Engineer: An arginine stands out at this site, in a charged loop between two strands of the target, an HTH marR-type domain-containing protein from Planctomycetota. The binder is a nanobody, and both chains are numbered sequentially.

Target: MIASGTGISIEDLAHRLIETVAQLGVPMPRVRRRHGDLKEDEFLTLSILYQHETLIVGDIQRQLGVLPAQMSRIIRSLEDRVQPLIACRINPQDKRKIDVVLTPAGVQAHQDHQAGRVQAVAGLLSRLPEEDIDDLQRLLEKVHELIIAHV

Starting binder: EVQLVESGGGLVQPGGSLRLSCAASGRIVSLAMMAWFRQAPGQEREFVAGIDQEYDLELYADSVRGRFTNSRDNSKNTLYLQMNSLRAEDTAVYYCAASDSGSDDDDDFEDDFQYWGQGTLVTVSS

Predicted complex (target, then binder):
Amino acid sequence: MIASGTGISIEDLAHRLIETVAQLGVPMPRVRRRHGDLKEDEFLTLSILYQHETLIVGDIQRQLGVLPAQMSRIIRSLEDRVQPLIACRINPQDKRKIDVVLTPAGVQAHQDHQAGRVQAVAGLLSRLPEEDIDDLQRLLEKVHELIIAHV
Amino acid sequence: EVQLVESGGGLVQPGGSLRLSCAASGRIVSLAMMAWFRQAPGQEREFVAGIDQEYDLELYADSVRGRFTNSRDNSKNTLYLQMNSLRAEDTAVYYCAASDSGSDDDDDFEDDFQYWGQGTLVTVSS
Repeated sequence: MIASGTGISIEDLAHRLIETVAQLGVPMPRVRRRHGDLKEDEFLTLSILYQHETLIVGDIQRQLGVLPAQMSRIIRSLEDRVQPLIACRINPQDKRKIDVVLTPAGVQAHQDHQAGRVQAVAGLLSRLPEEDIDDLQRLLEKVHELIIAHV
Repeated sequence: EVQLVESGGGLVQPGGSLRLSCAASGRIVSLAMMAWFRQAPGQEREFVAGIDQEYDLELYADSVRGRFTNSRDNSKNTLYLQMNSLRAEDTAVYYCAASDSGSDDDDDFEDDFQYWGQGTLVTVSS
């Protein structure tokens, strides 16, 4: 916390939080993406599906906040693979809608990518003093509770 | 108020190819999906392939995946179905269908497609 007696505005703190979280997701500029690595929007799509089992395309699009053309490109990228990571099918309740589900390969790809991300962040967090790690855990739990209550 | 006209059916030998066309006219701006269905004698009508209008995503029944290809010409409001590697079990009357993007009524399970063409016969026979 940057509390030197002047305090930091909630708006400034929110800006710093958003910026810091975004930086955790950015690979090093010189690190080349390995063949077959997931792009961020692809990983987020798999993550949403991992949490919800089956969603229609429109729900995924709204959660990602992307345009329809971008959503289409993400879906094609995940489906047009030697081992597709998702499958699209007509919704049995409303044939005007498209269901998206993870394939077994998609579940595995999500888990592998998430494990890699966790390892990278854990490496950064291990440089913090234990007191700071404890504070971070406490604050993350509080923020998570606020997010869930907003729903 | 939407009219669908199929064409391109015919007789073809196993392993052959056909291309079906479905021209749409009328109040087409409200369509959510265009699709192909087929019905063989003594069987229920089944979904074959479709294209979602909002995302331009292609859908295929497992039985035709890899052999049939959807495409759409937006300037002519025409849906195409390229059928390759045809088999005897593909013999059916093929129907073009379209769904309206109107209010979402989940209680109407019988017919999610409001507009249907007359059908075009595809016969795969040696």

How do they meet?

Analyst: Every structure and outcome here is a model's prediction, plausible but untested by experiment. That arginine, target R96, touches CDR3 of the binder. CDR2 lies across the target's helices and strands. Each replacement is made in the binder and compared with the parent, the best design so far.

Engineer: What does E54A/Y55L do in CDR2?

Analyst: Predicted binding is reduced, and the variant has no reliable pose. In the parent, E54 only grazes the target, while Y55 rests on target V57, Q61, P68 and M71 and hydrogen-bonds to Q61. Leucine lacks that ring and hydroxyl, which may matter.

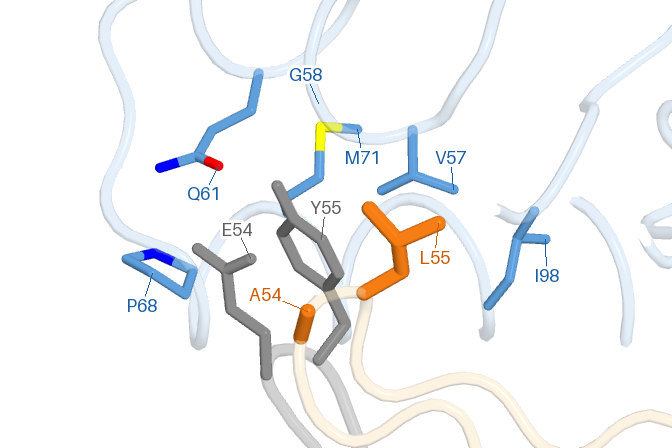
E54A/Y55L overlaid on the parent's pose near target Q61, P68 and M71, with old side chains gray, new ones orange and target residues blue. Throughout, dashed lines are the polar contacts of just the one model drawn; the discussion ignores those that don't recur across predictions.

Engineer: And E54D/L59Y?

Analyst: The modelled interface deteriorates, with no dependable placement. L59 in CDR2 fits against target C88, R89, I90 and I98. Tyrosine may be too bulky there, though E54D could contribute.

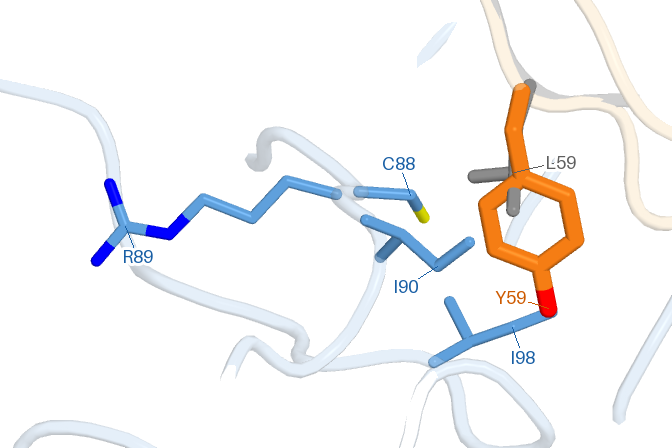
L59Y overlaid on the parent's pose beside target C88, I90 and I98.

Engineer: What about A32S/Y55G/G102D?

Analyst: Again predicted binding is reduced, and the pose is uncertain. Binder A32 and G102 had no steady contacts, so losing the Y55 side chain is the likeliest cause.

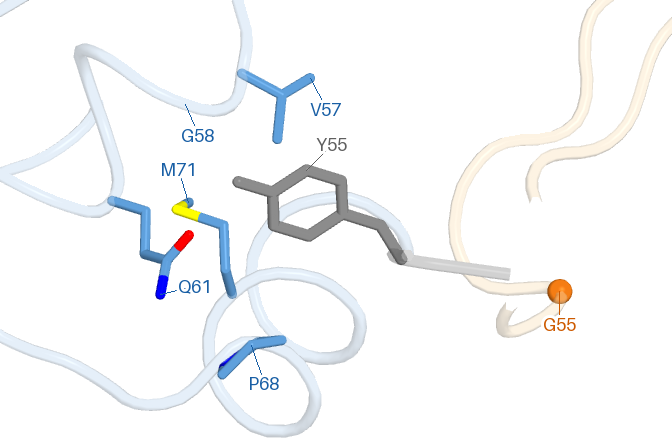
Y55G overlaid on the parent's pose near target V57, Q61 and P68.

Engineer: How does D104N/F109Y fare in CDR3?

Analyst: Predicted binding is essentially unchanged, so the parent stays. Position 104 drifts from target R96 toward G58, Q61 and R62, and 109 from Q93 to R96, all glancing contacts. Binder M33 also meets R96, without evident benefit.

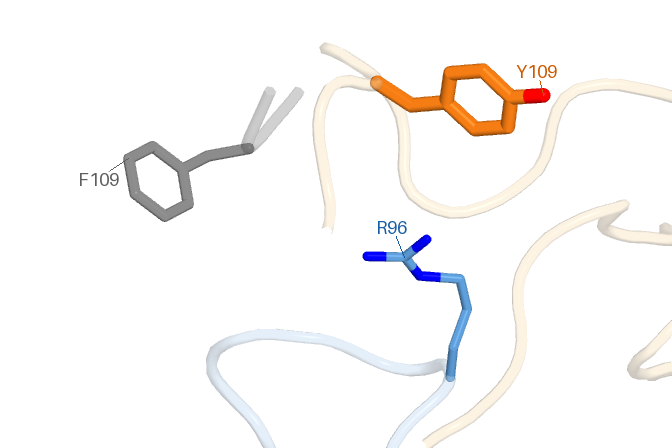
F109Y near target R96, with the parent overlaid on the variant's pose.

Engineer: Take A32I/Y55L/D56I.

Analyst: The modelled interface deteriorates, and no clear pose emerges. The tyrosine is gone again, and binder D56, whose backbone bonded to target R76, turns hydrophobic. Their effects cannot be separated from that of A32I.

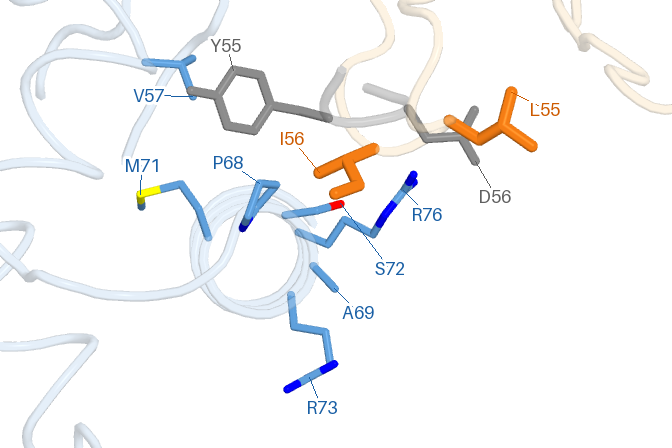
Y55L/D56I overlaid on the parent's pose near target P68, S72 and R76.

Engineer: What happens with L57I/E110N?

Analyst: The modelled interface improves, and this becomes the parent. Binder I57 keeps leucine's contacts with target V57, I75 and I98 but trades S72 for C88, so its branching may suit this hydrophobic patch. Position 110 makes no steady contact either way. Binder D56 loses its bond to target R76, and binder D106 no longer sits by the like-charged target D94. Either replacement could be responsible.

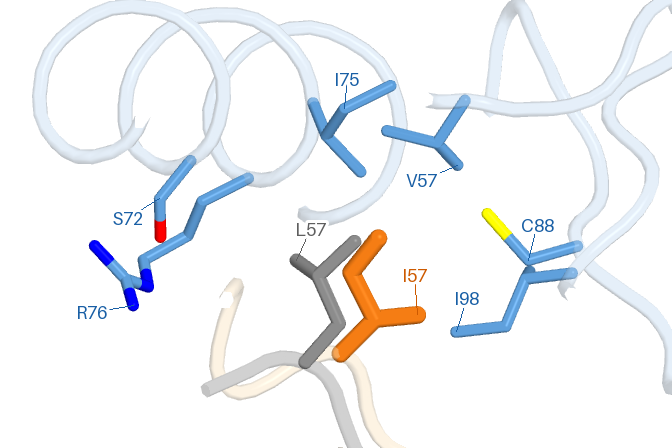
L57I among target V57, I75, C88 and I98.

Engineer: From there, A32L/Y55H/S99T?

Analyst: Predicted binding is sharply reduced, with no trustworthy pose. Binder A32 and S99 both lie against target R96 in this parent. Histidine keeps a ring at 55 but may not match tyrosine's reach to target Q61.

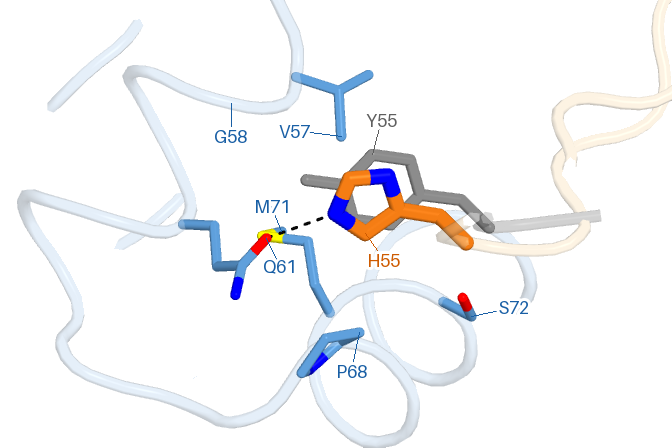
Y55H near target V57, Q61, P68 and M71.

Engineer: And Y55L/S103Y?

Analyst: The modelled interface deteriorates badly, leaving the placement unresolved. Binder S103 only brushed target R96, and a tyrosine there does not make up for the one removed at 55.

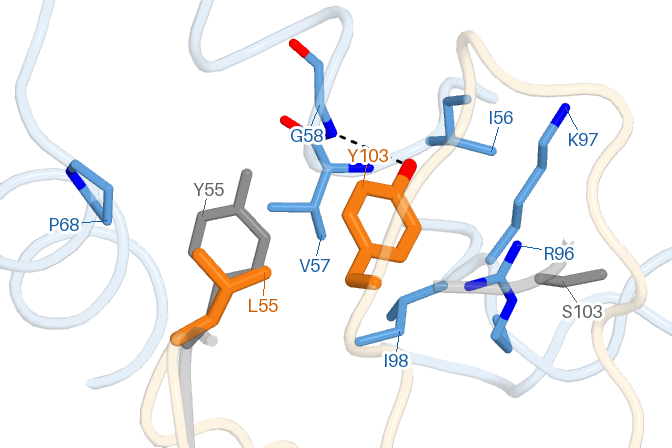
Y55L/S103Y with target V57, P68, R96 and I98.

Engineer: What does D100E/F109G/D111A do in CDR3?

Analyst: Predicted binding is improved, and all three replacements carry forward. D111 had no steady contact, whereas A111 makes backbone-to-backbone hydrogen bonds with target Q93 and K95. E100 loses a faint touch on target R96, and G109 skims Q93. Less charge and more flexibility may let the two loops pair, though no replacement is isolated.

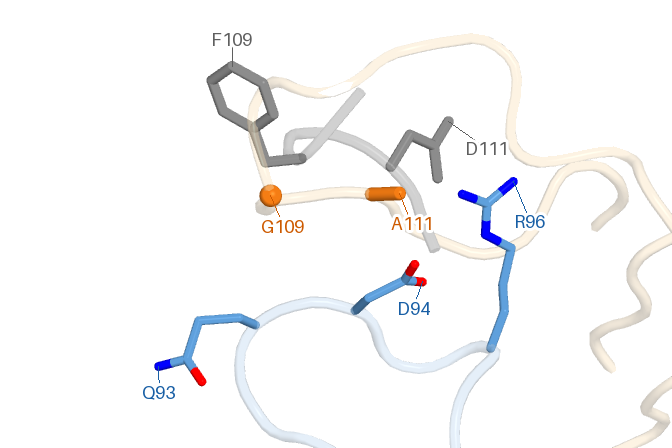
F109G/D111A near target Q93, D94 and R96, with the parent overlaid on the variant's pose.

Engineer: How about L59H/S99D/G109V?

Analyst: The modelled interface deteriorates severely, and the pose is indeterminate. Polar histidine may suit the target's I90 and I98 less than leucine did. The new charge at 99, beside target R96, and a stiffer residue at 109 are also suspects.

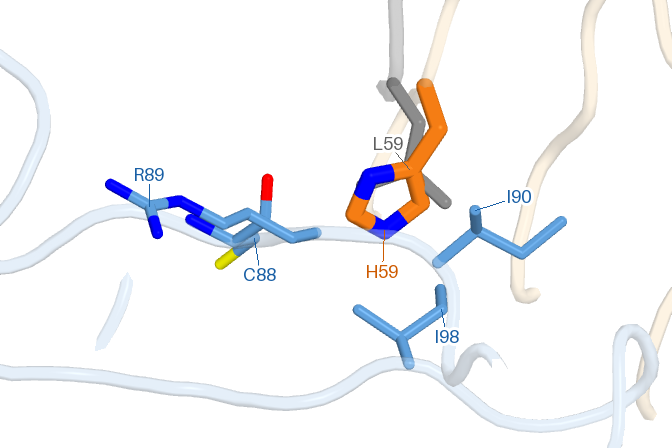
L59H beside target C88, R89, I90 and I98.

Engineer: And D104N/A111G?

Analyst: Predicted binding holds about level, and the parent is kept. G111 has only light contact where alanine had backbone bonds, and binder L59 leaves target I90. New hydrogen bonds, from N104 to target R62 and from binder residues 101 to 103 to target R96, K97 and I98, may compensate.

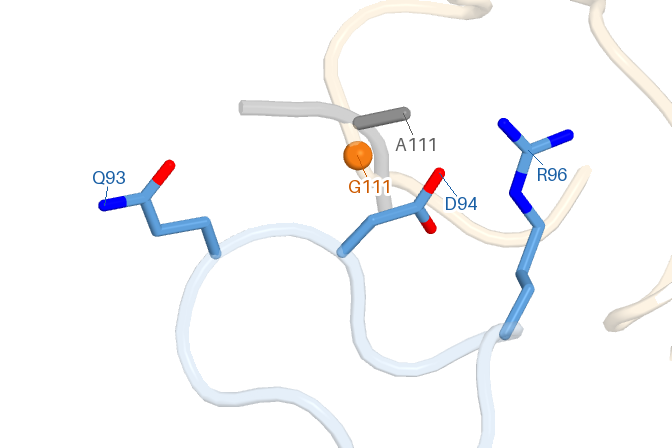
A111G near target Q93, D94 and R96.

Engineer: What comes of D52I/S103D/A111H?

Analyst: Predicted binding is greatly reduced. I52 still meets target I98, D103 makes only slight contacts, and H111 still bonds to target Q93 and K95. However, binder I57 loses target C88 and I98, and L59 loses I90. That looser packing may outweigh a new backbone bond from binder N110 to target R96.

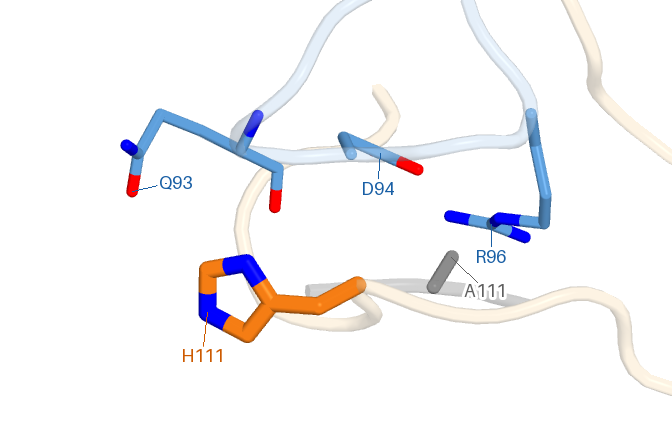
A111H near target Q93, D94 and R96.

Engineer: Consider L59P/N110D/A111V.

Analyst: The modelled interface deteriorates drastically, with no settled pose. Proline can distort the backbone where L59 met the target's strands. The other two replacements alter residues whose backbones paired with target Q93, so any could be at fault.

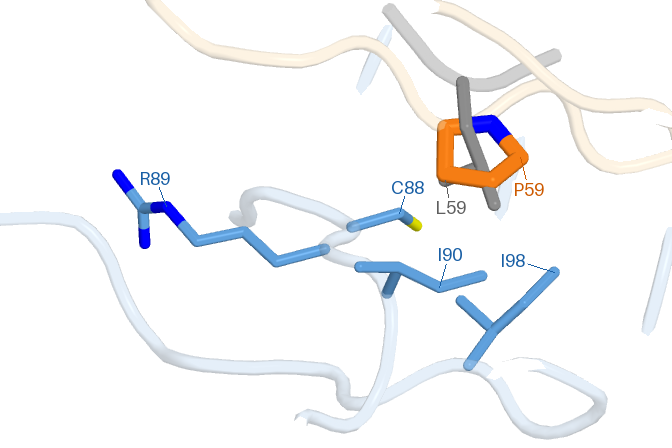
L59P beside target C88, I90 and I98.

Engineer: What about A111F alone?

Analyst: Predicted binding is strongly reduced. The backbone bonds to target Q93 and K95 vanish, F111 finds no steady contact, and binder S99 leaves target R96. The ring is probably too large for this close approach between loops.

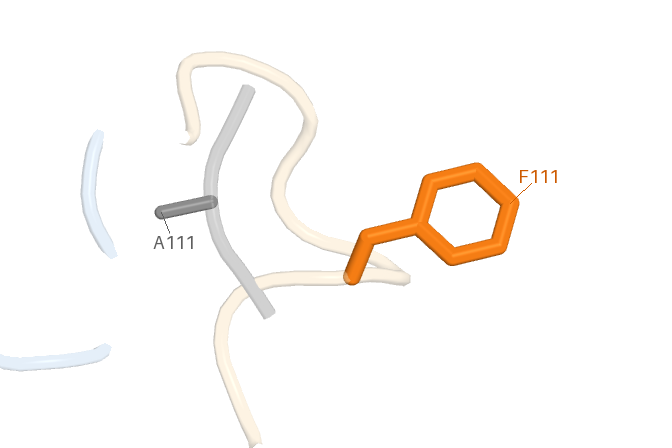
A111F with the parent overlaid on the variant's pose and no target residue close enough to draw.

Engineer: And D52E/D106E/F113I?

Analyst: The modelled interface deteriorates. E52 keeps its contact with target I98, and E106 loses a marginal one with R96. F113 lay against target I90 and K95, but isoleucine merely grazes K95, and binder A111 loses its bond to Q93. The ring may help brace CDR3.

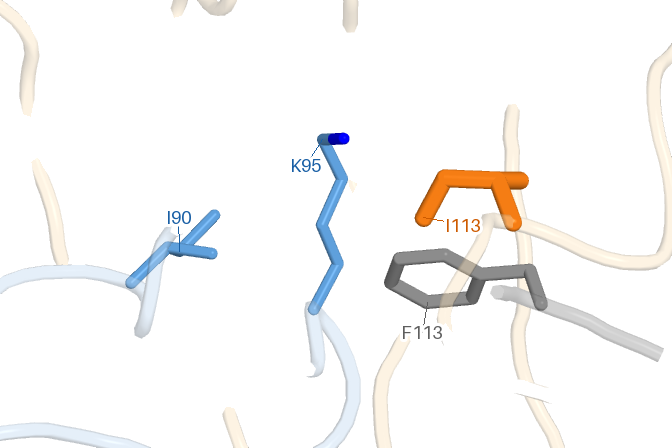
F113I near target I90 and K95.

Engineer: What does S99I do?

Analyst: Predicted binding is improved, giving a new parent. Serine touched target R96, while isoleucine lies against both K95 and R96, probably using the nonpolar stems of those charged side chains. In CDR1, A32 also gains contact with target R96, and M33 with I90.

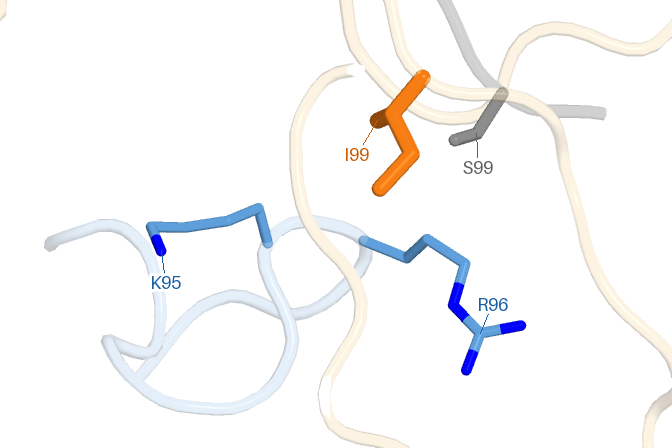
S99I beside target K95 and R96.

Engineer: And D107E?

Analyst: Predicted binding stays much the same, so D107 remains. It forms a salt bridge with target R96 but sits near the acidic target D94. Glutamate makes no steady contact, so attraction and repulsion may be lost together.

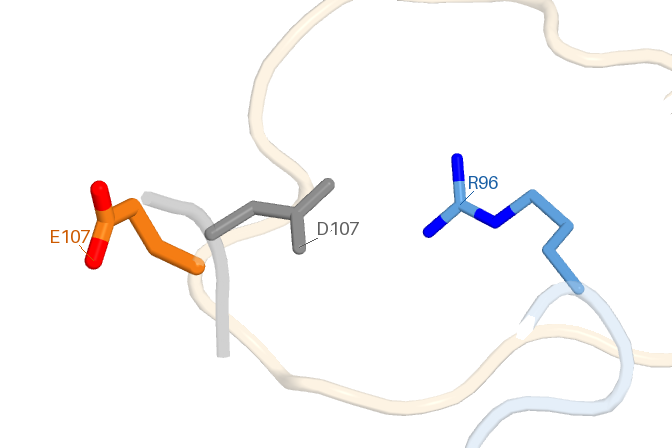
D107E near target R96.

Engineer: Which design comes out best?

Analyst: The one carrying L57I/S99I/D100E/F109G/E110N/D111A. Its predicted binding is greatly improved over the start, and its modelled pose is well defined.

Final binder: EVQLVESGGGLVQPGGSLRLSCAASGRIVSLAMMAWFRQAPGQEREFVAGIDQEYDIELYADSVRGRFTNSRDNSKNTLYLQMNSLRAEDTAVYYCAAIESGSDDDDDGNADFQYWGQGTLVTVSS

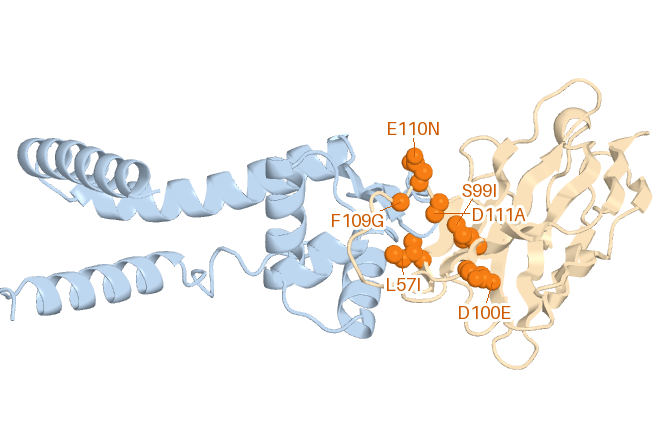
The final complex, with the target pale blue, the binder pale orange and side chains that differ from the start as orange spheres.

Engineer: So what does this target want from a binder?

Analyst: The predictions favor tyrosine at binder position 55, covering the target's helical patch and bonding to Q61. They favor aliphatic I57 and L59 against target I75, C88, I90 and I98, with binder M33 and F47 alongside. The target's charged loop suits hydrophobic packing from binder I99 and F113, a small residue at 111, with alanine pairing backbone to backbone, and salt bridges from binder D107 to target R96 and D112 to K95.

Avoid bulk at 111, where phenylalanine alone is very costly in the model. Replacing Y55, L59 or F113 also looks unfavorable, although those positions only ever change alongside others.